# Swapping residues in a minibinder against a Vibrio DUF4426 protein

The target is a DUF4426 domain-containing protein from Vibrio.

Target sequence: MKHILSKLLCALLLLGLSMPSWAGQFVRMKDIELHYSAFNSTFIAPKVARELKLKRNPYIALINISALDLYSVGKKPTQVSLTGTAKNLVGNTRKLTFRELTQGDAIYYLAELPITENETFRFEINADSGTKGSGILRFNQTFHIQE

Starting binder: EEDFHFTNKKEFRAELERLKERLKSGEISKKEAIRQTKKYQDYYFENNDDDDDDDDDDDLVIFLLMFQQELQAVLSQ

Computed backbone of the complex, before any changes:
Amino acid sequence: MKHILSKLLCALLLLGLSMPSWAGQFVRMKDIELHYSAFNSTFIAPKVARELKLKRNPYIALINISALDLYSVGKKPTQVSLTGTAKNLVGNTRKLTFRELTQGDAIYYLAELPITENETFRFEINADSGTKGSGILRFNQTFHIQE
Amino acid sequence: EEDFHFTNKKEFRAELERLKERLKSGEISKKEAIRQTKKYQDYYFENNDDDDDDDDDDDLVIFLLMFQQELQAVLSQ
């Protein structure tokens, strides 16, 4: 009987959708949740980077964004228009170019950001999903070079 | 040291989910979860890279992006 494992998997998914468990990694804009992360490109497996045609080296970070429709069954991914910048502490501004990656129902947006050791960026990202919602995502991230 | 015997996509995905559970329960640290995630990915792709699963399921790639985003959410807590 595998009912306990199935219930544990369902509970894990519900925890993953719970807003308090994910504090600081998503923002709500009307009818969407905008989930975001920023991490070193070396965290992605080399085969994944090759297949997605992403740069993978110690001096590139990735910004990953997805928009979930709160009123769809199961919070299905939805399209969002993204523009934004990353500004470091000395005022240098880099434009973020997001590429849409889709497979099946999954939709992700990825931008590549050149980084240096101990560099802090302030991100400002405008998101527009039409009548479902729009807004500005702001967060800071410090990056360390990882080989 | 963990014994890495997963050789198919289903087992690999299950091991990553188990790793996430261990992080959430506090069994492993944030630093260790990052290290083991990279180690699991390296092991799987090294042992399957010259395999001709050329009907390569892009759903694994998207799963890994989802997993990484969920892991980063836990790490930022």

All structures and binding outcomes here are computed predictions, with no measurements behind them.

## Step 1: isoleucine in place of Lys38

Q: What does isoleucine do in place of Lys38, in the binder's second helix?

A: Predicted affinity is about unchanged. Lys38 lies against the target's Phe43, but the variant's pose is too uncertain to say what isoleucine touches. The starting design remains the baseline, the best so far.

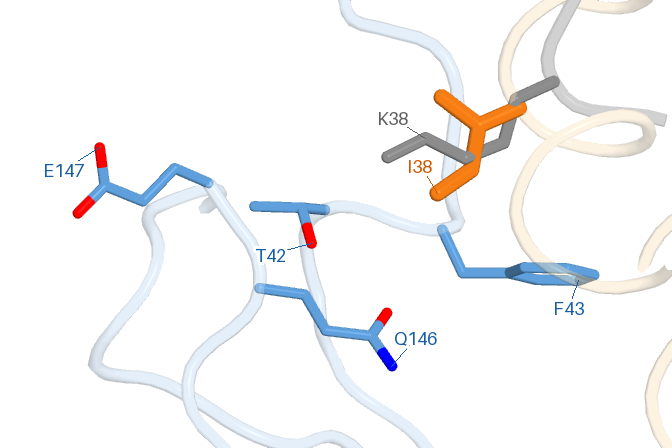
Isoleucine (orange) in place of Lys38 (gray), with the target's Thr42, Phe43, Gln146 and Glu147 in blue. The close-ups each come from a single predicted structure, whose polar contacts are dashed; the text goes by what most predictions agree on, which may be fewer bonds.

## Step 2: aspartate in place of Glu17

Q: Does shortening this acidic side chain in the binder's first helix matter?

A: The design is predicted to bind about as well as before. Neither residue keeps a steady contact with the target, which probably explains the indifference. Glu17 stays.

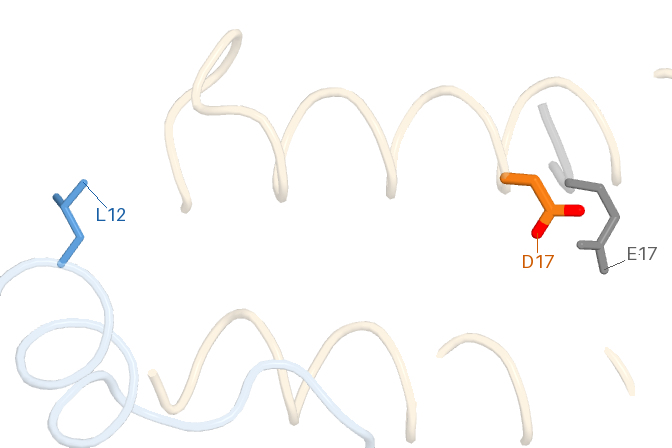
Aspartate in place of Glu17, shown with the target's Leu12.

## Step 3: leucine in place of Gln68, methionine in place of Gln72

Q: What happens when both glutamines in the binder's third helix become nonpolar?

A: Predicted affinity rises. Leu68 keeps glutamine's contact with the target's Phe43 and adds Phe39. Met72 still meets the target's Ser37 and Phe39, and now reaches Phe43. The binder's Gln41 also gains a hydrogen bond to the backbone of target Ala45.

Nonpolar side chains plausibly cover these aromatic rings better than amides, which are costly to strip of water. Neither swap can be credited alone, and both enter the baseline.

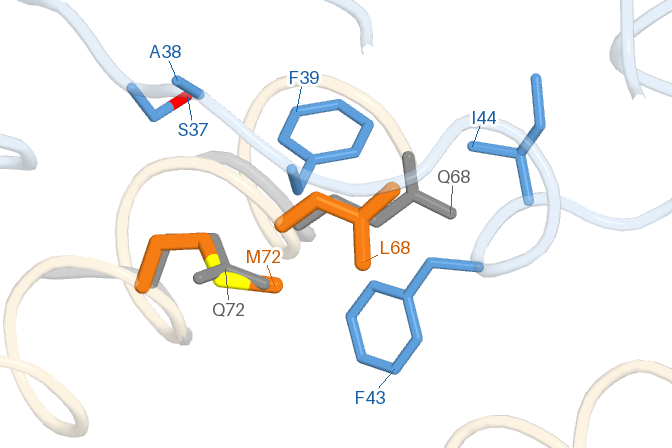
Leucine in place of Gln68 and methionine in place of Gln72, with the target's Ser37, Phe39 and Phe43.

## Step 4: methionine in place of Leu16, isoleucine in place of Lys38

Q: How does the baseline respond to this pair of swaps?

A: The pair is computed to be neutral. Binder position 16, in the first helix, has no lasting target contact either way. Ile38 preserves lysine's contact with the target's Phe43 but cannot make its hydrogen bond to the Glu147 backbone, suggesting that bond contributes little. Neither swap is kept.

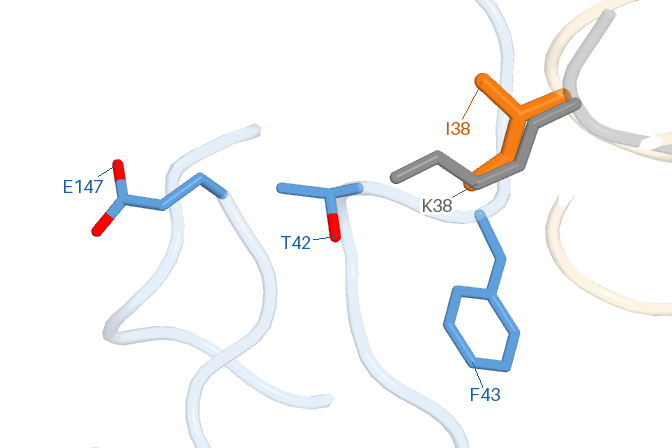
Isoleucine in place of Lys38, with the target's Thr42, Phe43 and Glu147.

## Step 5: leucine in place of Ile34, isoleucine in place of Phe45

Q: What follows from exchanging these nonpolar residues in the binder's second helix?

A: Predicted affinity falls sharply. In the baseline, Ile34 rests on the target's Phe43, while Phe45 spans Ala45, Lys47 and Val48. The variant cannot be placed reliably, so its contacts are unknown. Losing the broad aromatic ring may be responsible, but so may the altered branching at 34. Both swaps are discarded.

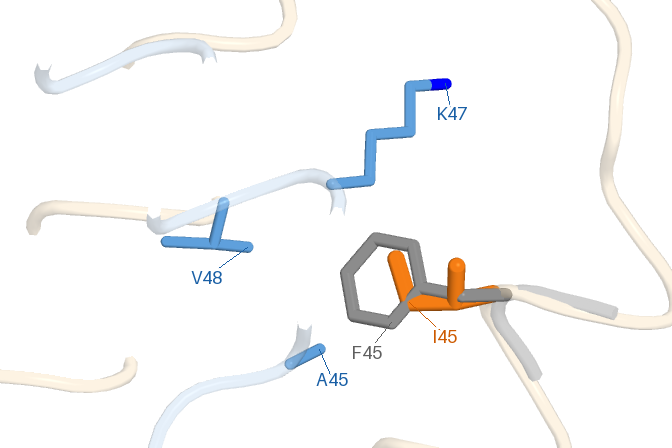
Isoleucine in place of Phe45, with the target's Ala45, Lys47 and Val48.

## Step 6: serine in place of Val61

Q: How does a small polar residue fare here in the binder's third helix?

A: Predicted affinity holds roughly level. Valine touches the target's Val48, Glu51 and Leu52. Serine keeps Leu52, gives up Val48 and hydrogen-bonds to Glu51, while the binder's Asp58 leaves target Gln103. The new bond may offset the lost packing. Val61 stays.

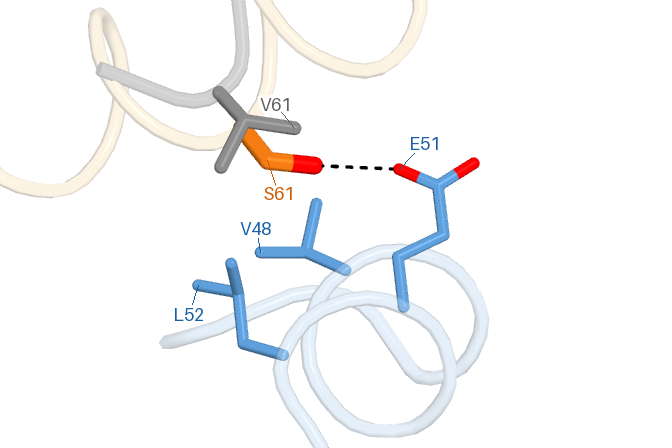
Serine in place of Val61, with the target's Val48, Glu51 and Leu52.

## Step 7: glycine in place of Met66

Q: What comes of removing this side chain from the binder's third helix?

A: The swap is computed to be favorable. Methionine and glycine both only graze the target's Tyr108, so the contacts do not explain the result, and glycine usually destabilizes helices. Gly66 joins the baseline.

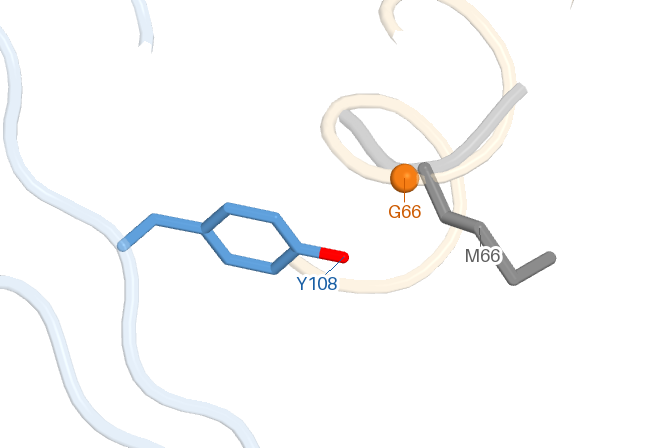
Glycine in place of Met66, with the target's Tyr108.

## Step 8: tryptophan in place of Leu71

Q: What does a large aromatic residue do at this third-helix position?

A: The design is predicted to bind worse. Leucine touches the target's Phe43, whereas tryptophan meets Trp22, as does the binder's Leu23. Binder Gln69 gains a hydrogen bond to the backbone of target Asn64, but binder Asp58 and Ser76 lose target Gln103 and Gln25, respectively. The bulky ring may disturb how the helix sits. Leu71 is retained.

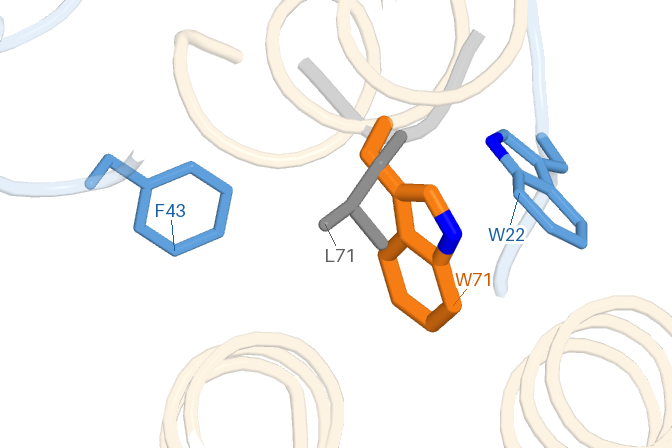
Tryptophan in place of Leu71, with the target's Trp22 and Phe43.

## Step 9: tyrosine in place of Gln41

Q: How does trading an amide for a phenol affect the binder's second helix?

A: Predicted affinity decreases. Gln41 hydrogen-bonds to the backbone of the target's Phe43 and Ala45 and nestles against Ile44 and Ala45. Tyrosine merely skims this stretch, and the binder's Lys38, Asp58 and Gln69 lose contacts too. An amide both donates and accepts hydrogen bonds, and probably matches this exposed backbone in a way the rigid ring cannot. Gln41 stays.

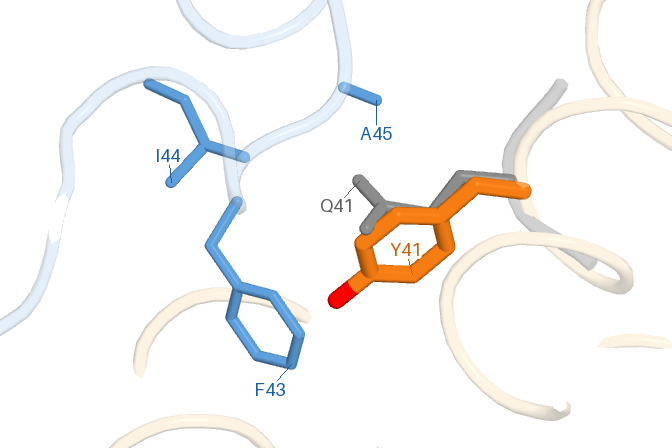
Tyrosine in place of Gln41, with the target's Phe43, Ile44 and Ala45.

## Step 10: threonine in place of Leu65

Q: What is the effect of a shorter, polar residue here in the third helix?

A: By the model, the design is less likely to bind. Leucine sits among the target's Leu52, Tyr108 and Leu110. Threonine retains only Tyr108, though its backbone hydrogen-bonds to target Asn64. The binder's Gln69 loses bonds to target Ser37 and the Asn64 side chain, gaining one to the Asn64 backbone. Threonine seems a poor match for this hydrophobic patch, and the swap is dropped.

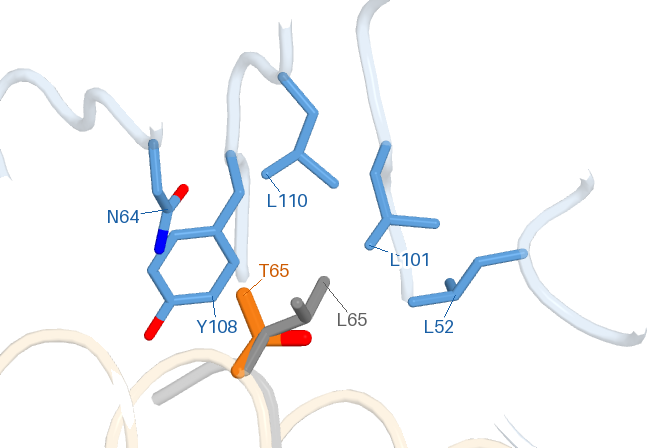
Threonine in place of Leu65, with the target's Leu52, Asn64, Tyr108 and Leu110.

## Step 11: asparagine in place of Ser76

Q: What does an amide do near the binder's C-terminus?

A: There is little change in predicted affinity. Serine touches the target's Gln25, while asparagine hydrogen-bonds to Gln25 and Gln141, and binder Ala73 meets target Gly24. Such bonds may simply replace ones made to water. Ser76 stays.

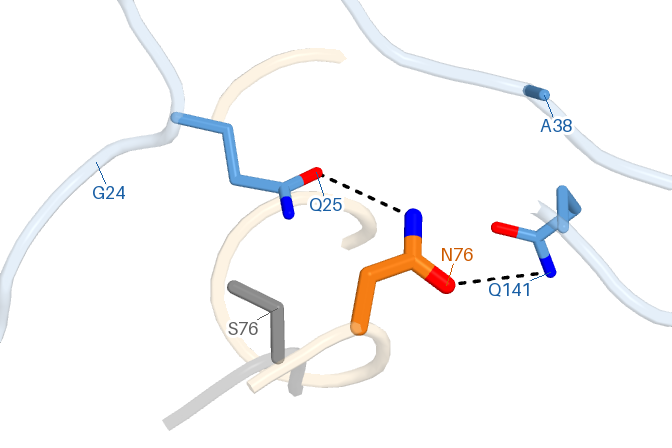
Asparagine in place of Ser76, with the target's Gly24, Gln25 and Gln141.

## Step 12: methionine in place of Leu71

Q: How does a flexible nonpolar chain compare with the binder's leucine?

A: The two are computed to be about equal, although methionine loses leucine's steady contact with the target's Phe43. That contact appears dispensable, which points to bulk as tryptophan's problem in step 8. The baseline is unchanged.

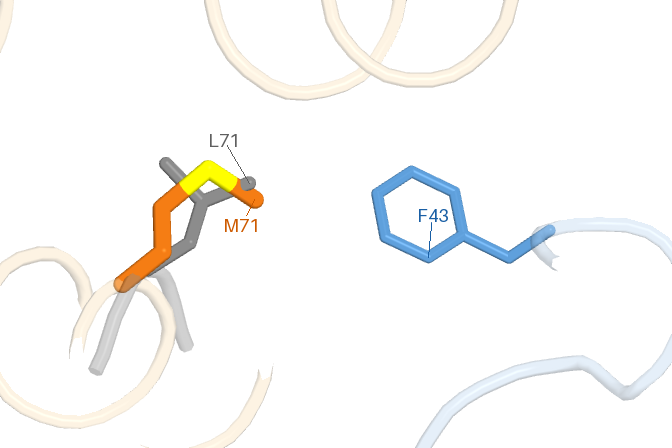
Methionine in place of Leu71, with the target's Phe43.

## Step 13: glutamate in place of Asp58, phenylalanine in place of Leu65

Q: What happens when both third-helix residues grow?

A: The combination is computed to be unfavorable. Glu58 still touches the target's Gln103 and escapes aspartate's closeness to the like-charged Glu51. Phe65 keeps leucine's target partners and adds Phe39. However, the binder's Val61 loses target Glu51, and its Gln69 loses Tyr36 and the hydrogen bond to Ser37. The ring may crowd the interface, though the swaps' effects cannot be separated. Neither is kept.

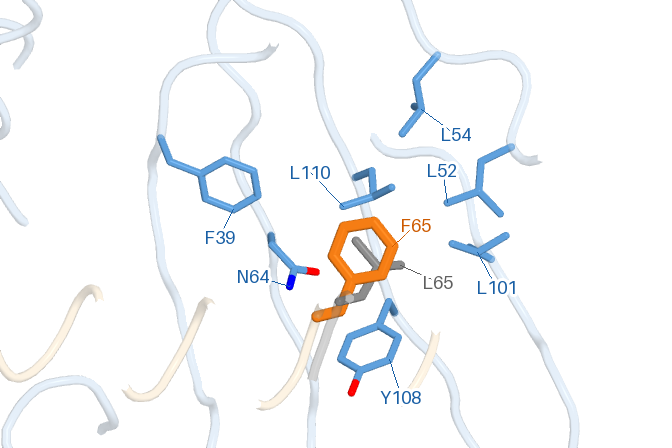
Phenylalanine in place of Leu65, with the target's Phe39, Leu52, Tyr108 and Leu110.

## Step 14: glutamine in place of Asp57

Q: What does removing a negative charge early in the binder's third helix do?

A: Predicted affinity stays about the same. Aspartate forms a salt bridge with the target's Lys47, which glutamine only brushes. The bridge seems to contribute little, as is common where water screens charges. Asp57 remains.

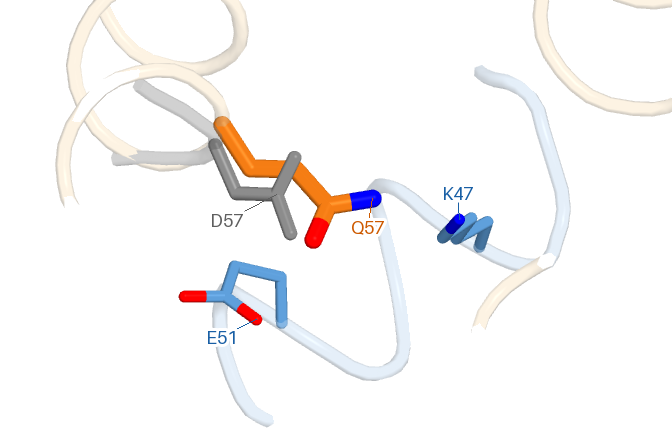
Glutamine in place of Asp57, with the target's Lys47 and Glu51.

## Step 15: isoleucine in place of Val61

Q: What does one more carbon do at this binder position?

A: Predicted affinity increases. Isoleucine meets the same target residues as valine, Val48, Glu51 and Leu52, so no new partner explains the gain. It may fill the space against this target helix more snugly, although serine's neutral result shows that size is not the whole story. Ile61 enters the baseline.

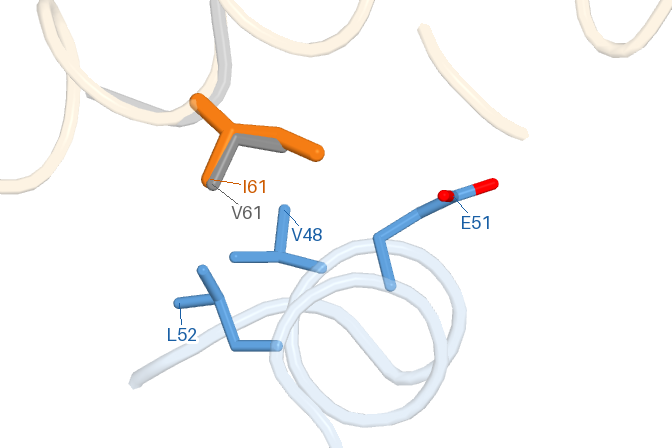
Isoleucine in place of Val61, with the target's Val48, Glu51 and Leu52.

## Step 16: proline in place of Asp50

Q: How does proline fare in the acidic loop between the binder's second and third helices?

A: The design is predicted to bind better. Aspartate hardly reaches the target's Lys47, whereas proline lies against Lys47 and Glu51. The backbones of binder Phe45 and Asn48 now hydrogen-bond to that lysine. Meanwhile, binder Asp57 loses its salt bridge, Leu65 leaves target Leu52, and binder Asp51 approaches the like-charged target Glu51. Proline's ring may stiffen the loop in a shape that outweighs these costs. The swap is kept.

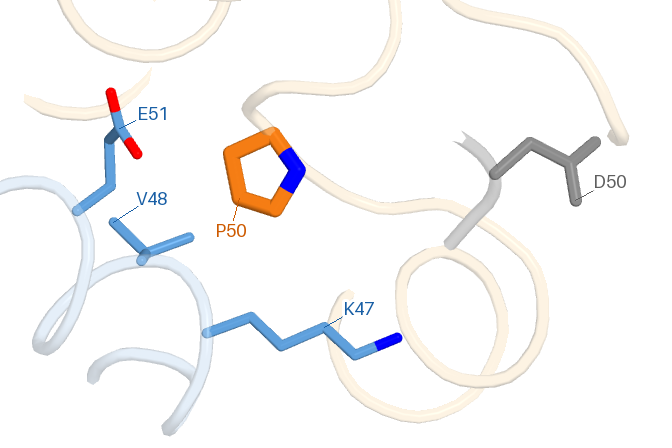
Proline in place of Asp50, with the old binder laid onto the new pose and the target's Lys47, Val48 and Glu51.

## The final design

The best design carries Pro50, Ile61, Gly66, Leu68 and Met72. It is predicted to bind far better than the start, with a confidently modelled interface.

Final binder: EEDFHFTNKKEFRAELERLKERLKSGEISKKEAIRQTKKYQDYYFENNDPDDDDDDDDDLIIFLLGFLQELMAVLSQ

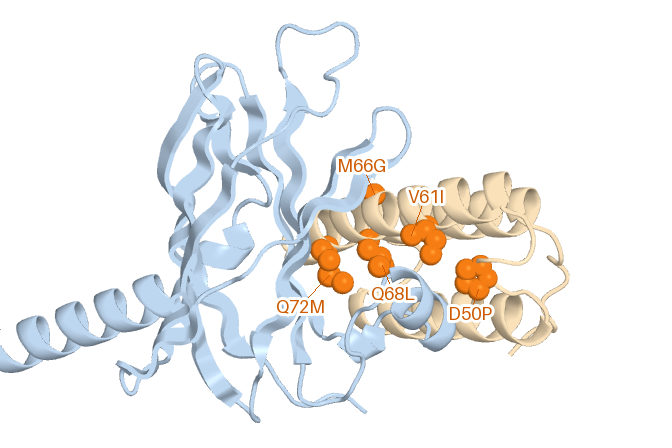
The final complex, with the target pale blue, the binder pale orange and side chains that differ from the start as orange spheres.

## What this target wants

The predictions favor nonpolar cover for the target's Phe39 and Phe43, supplied by binder Leu68 and Met72, with Ile34 also against Phe43. They favor isoleucine at binder position 61 against the target's Val48 and Leu52, and leucine at 65 against Tyr108 and Leu110. Binder Phe45, over the target's Ala45 and Val48, looks worth keeping, though it is never swapped alone. Proline suits loop position 50, and glycine suits 66, where the final model shows a backbone hydrogen bond to target Tyr108.

Among polar residues, the predictions favor binder Gln41 for its bonds to the target backbone. Binder Gln69, bonded to the target strands around Ser37 and Asn64, may matter too, but is not tested directly. The hydrogen bonds at binder positions 38 and 76 and the salt bridge at 57 make little computed difference.

The swaps to avoid, by the model, are tyrosine at 41, tryptophan at 71 and threonine at 65, along with the pairs Leu34 with Ile45 and Glu58 with Phe65.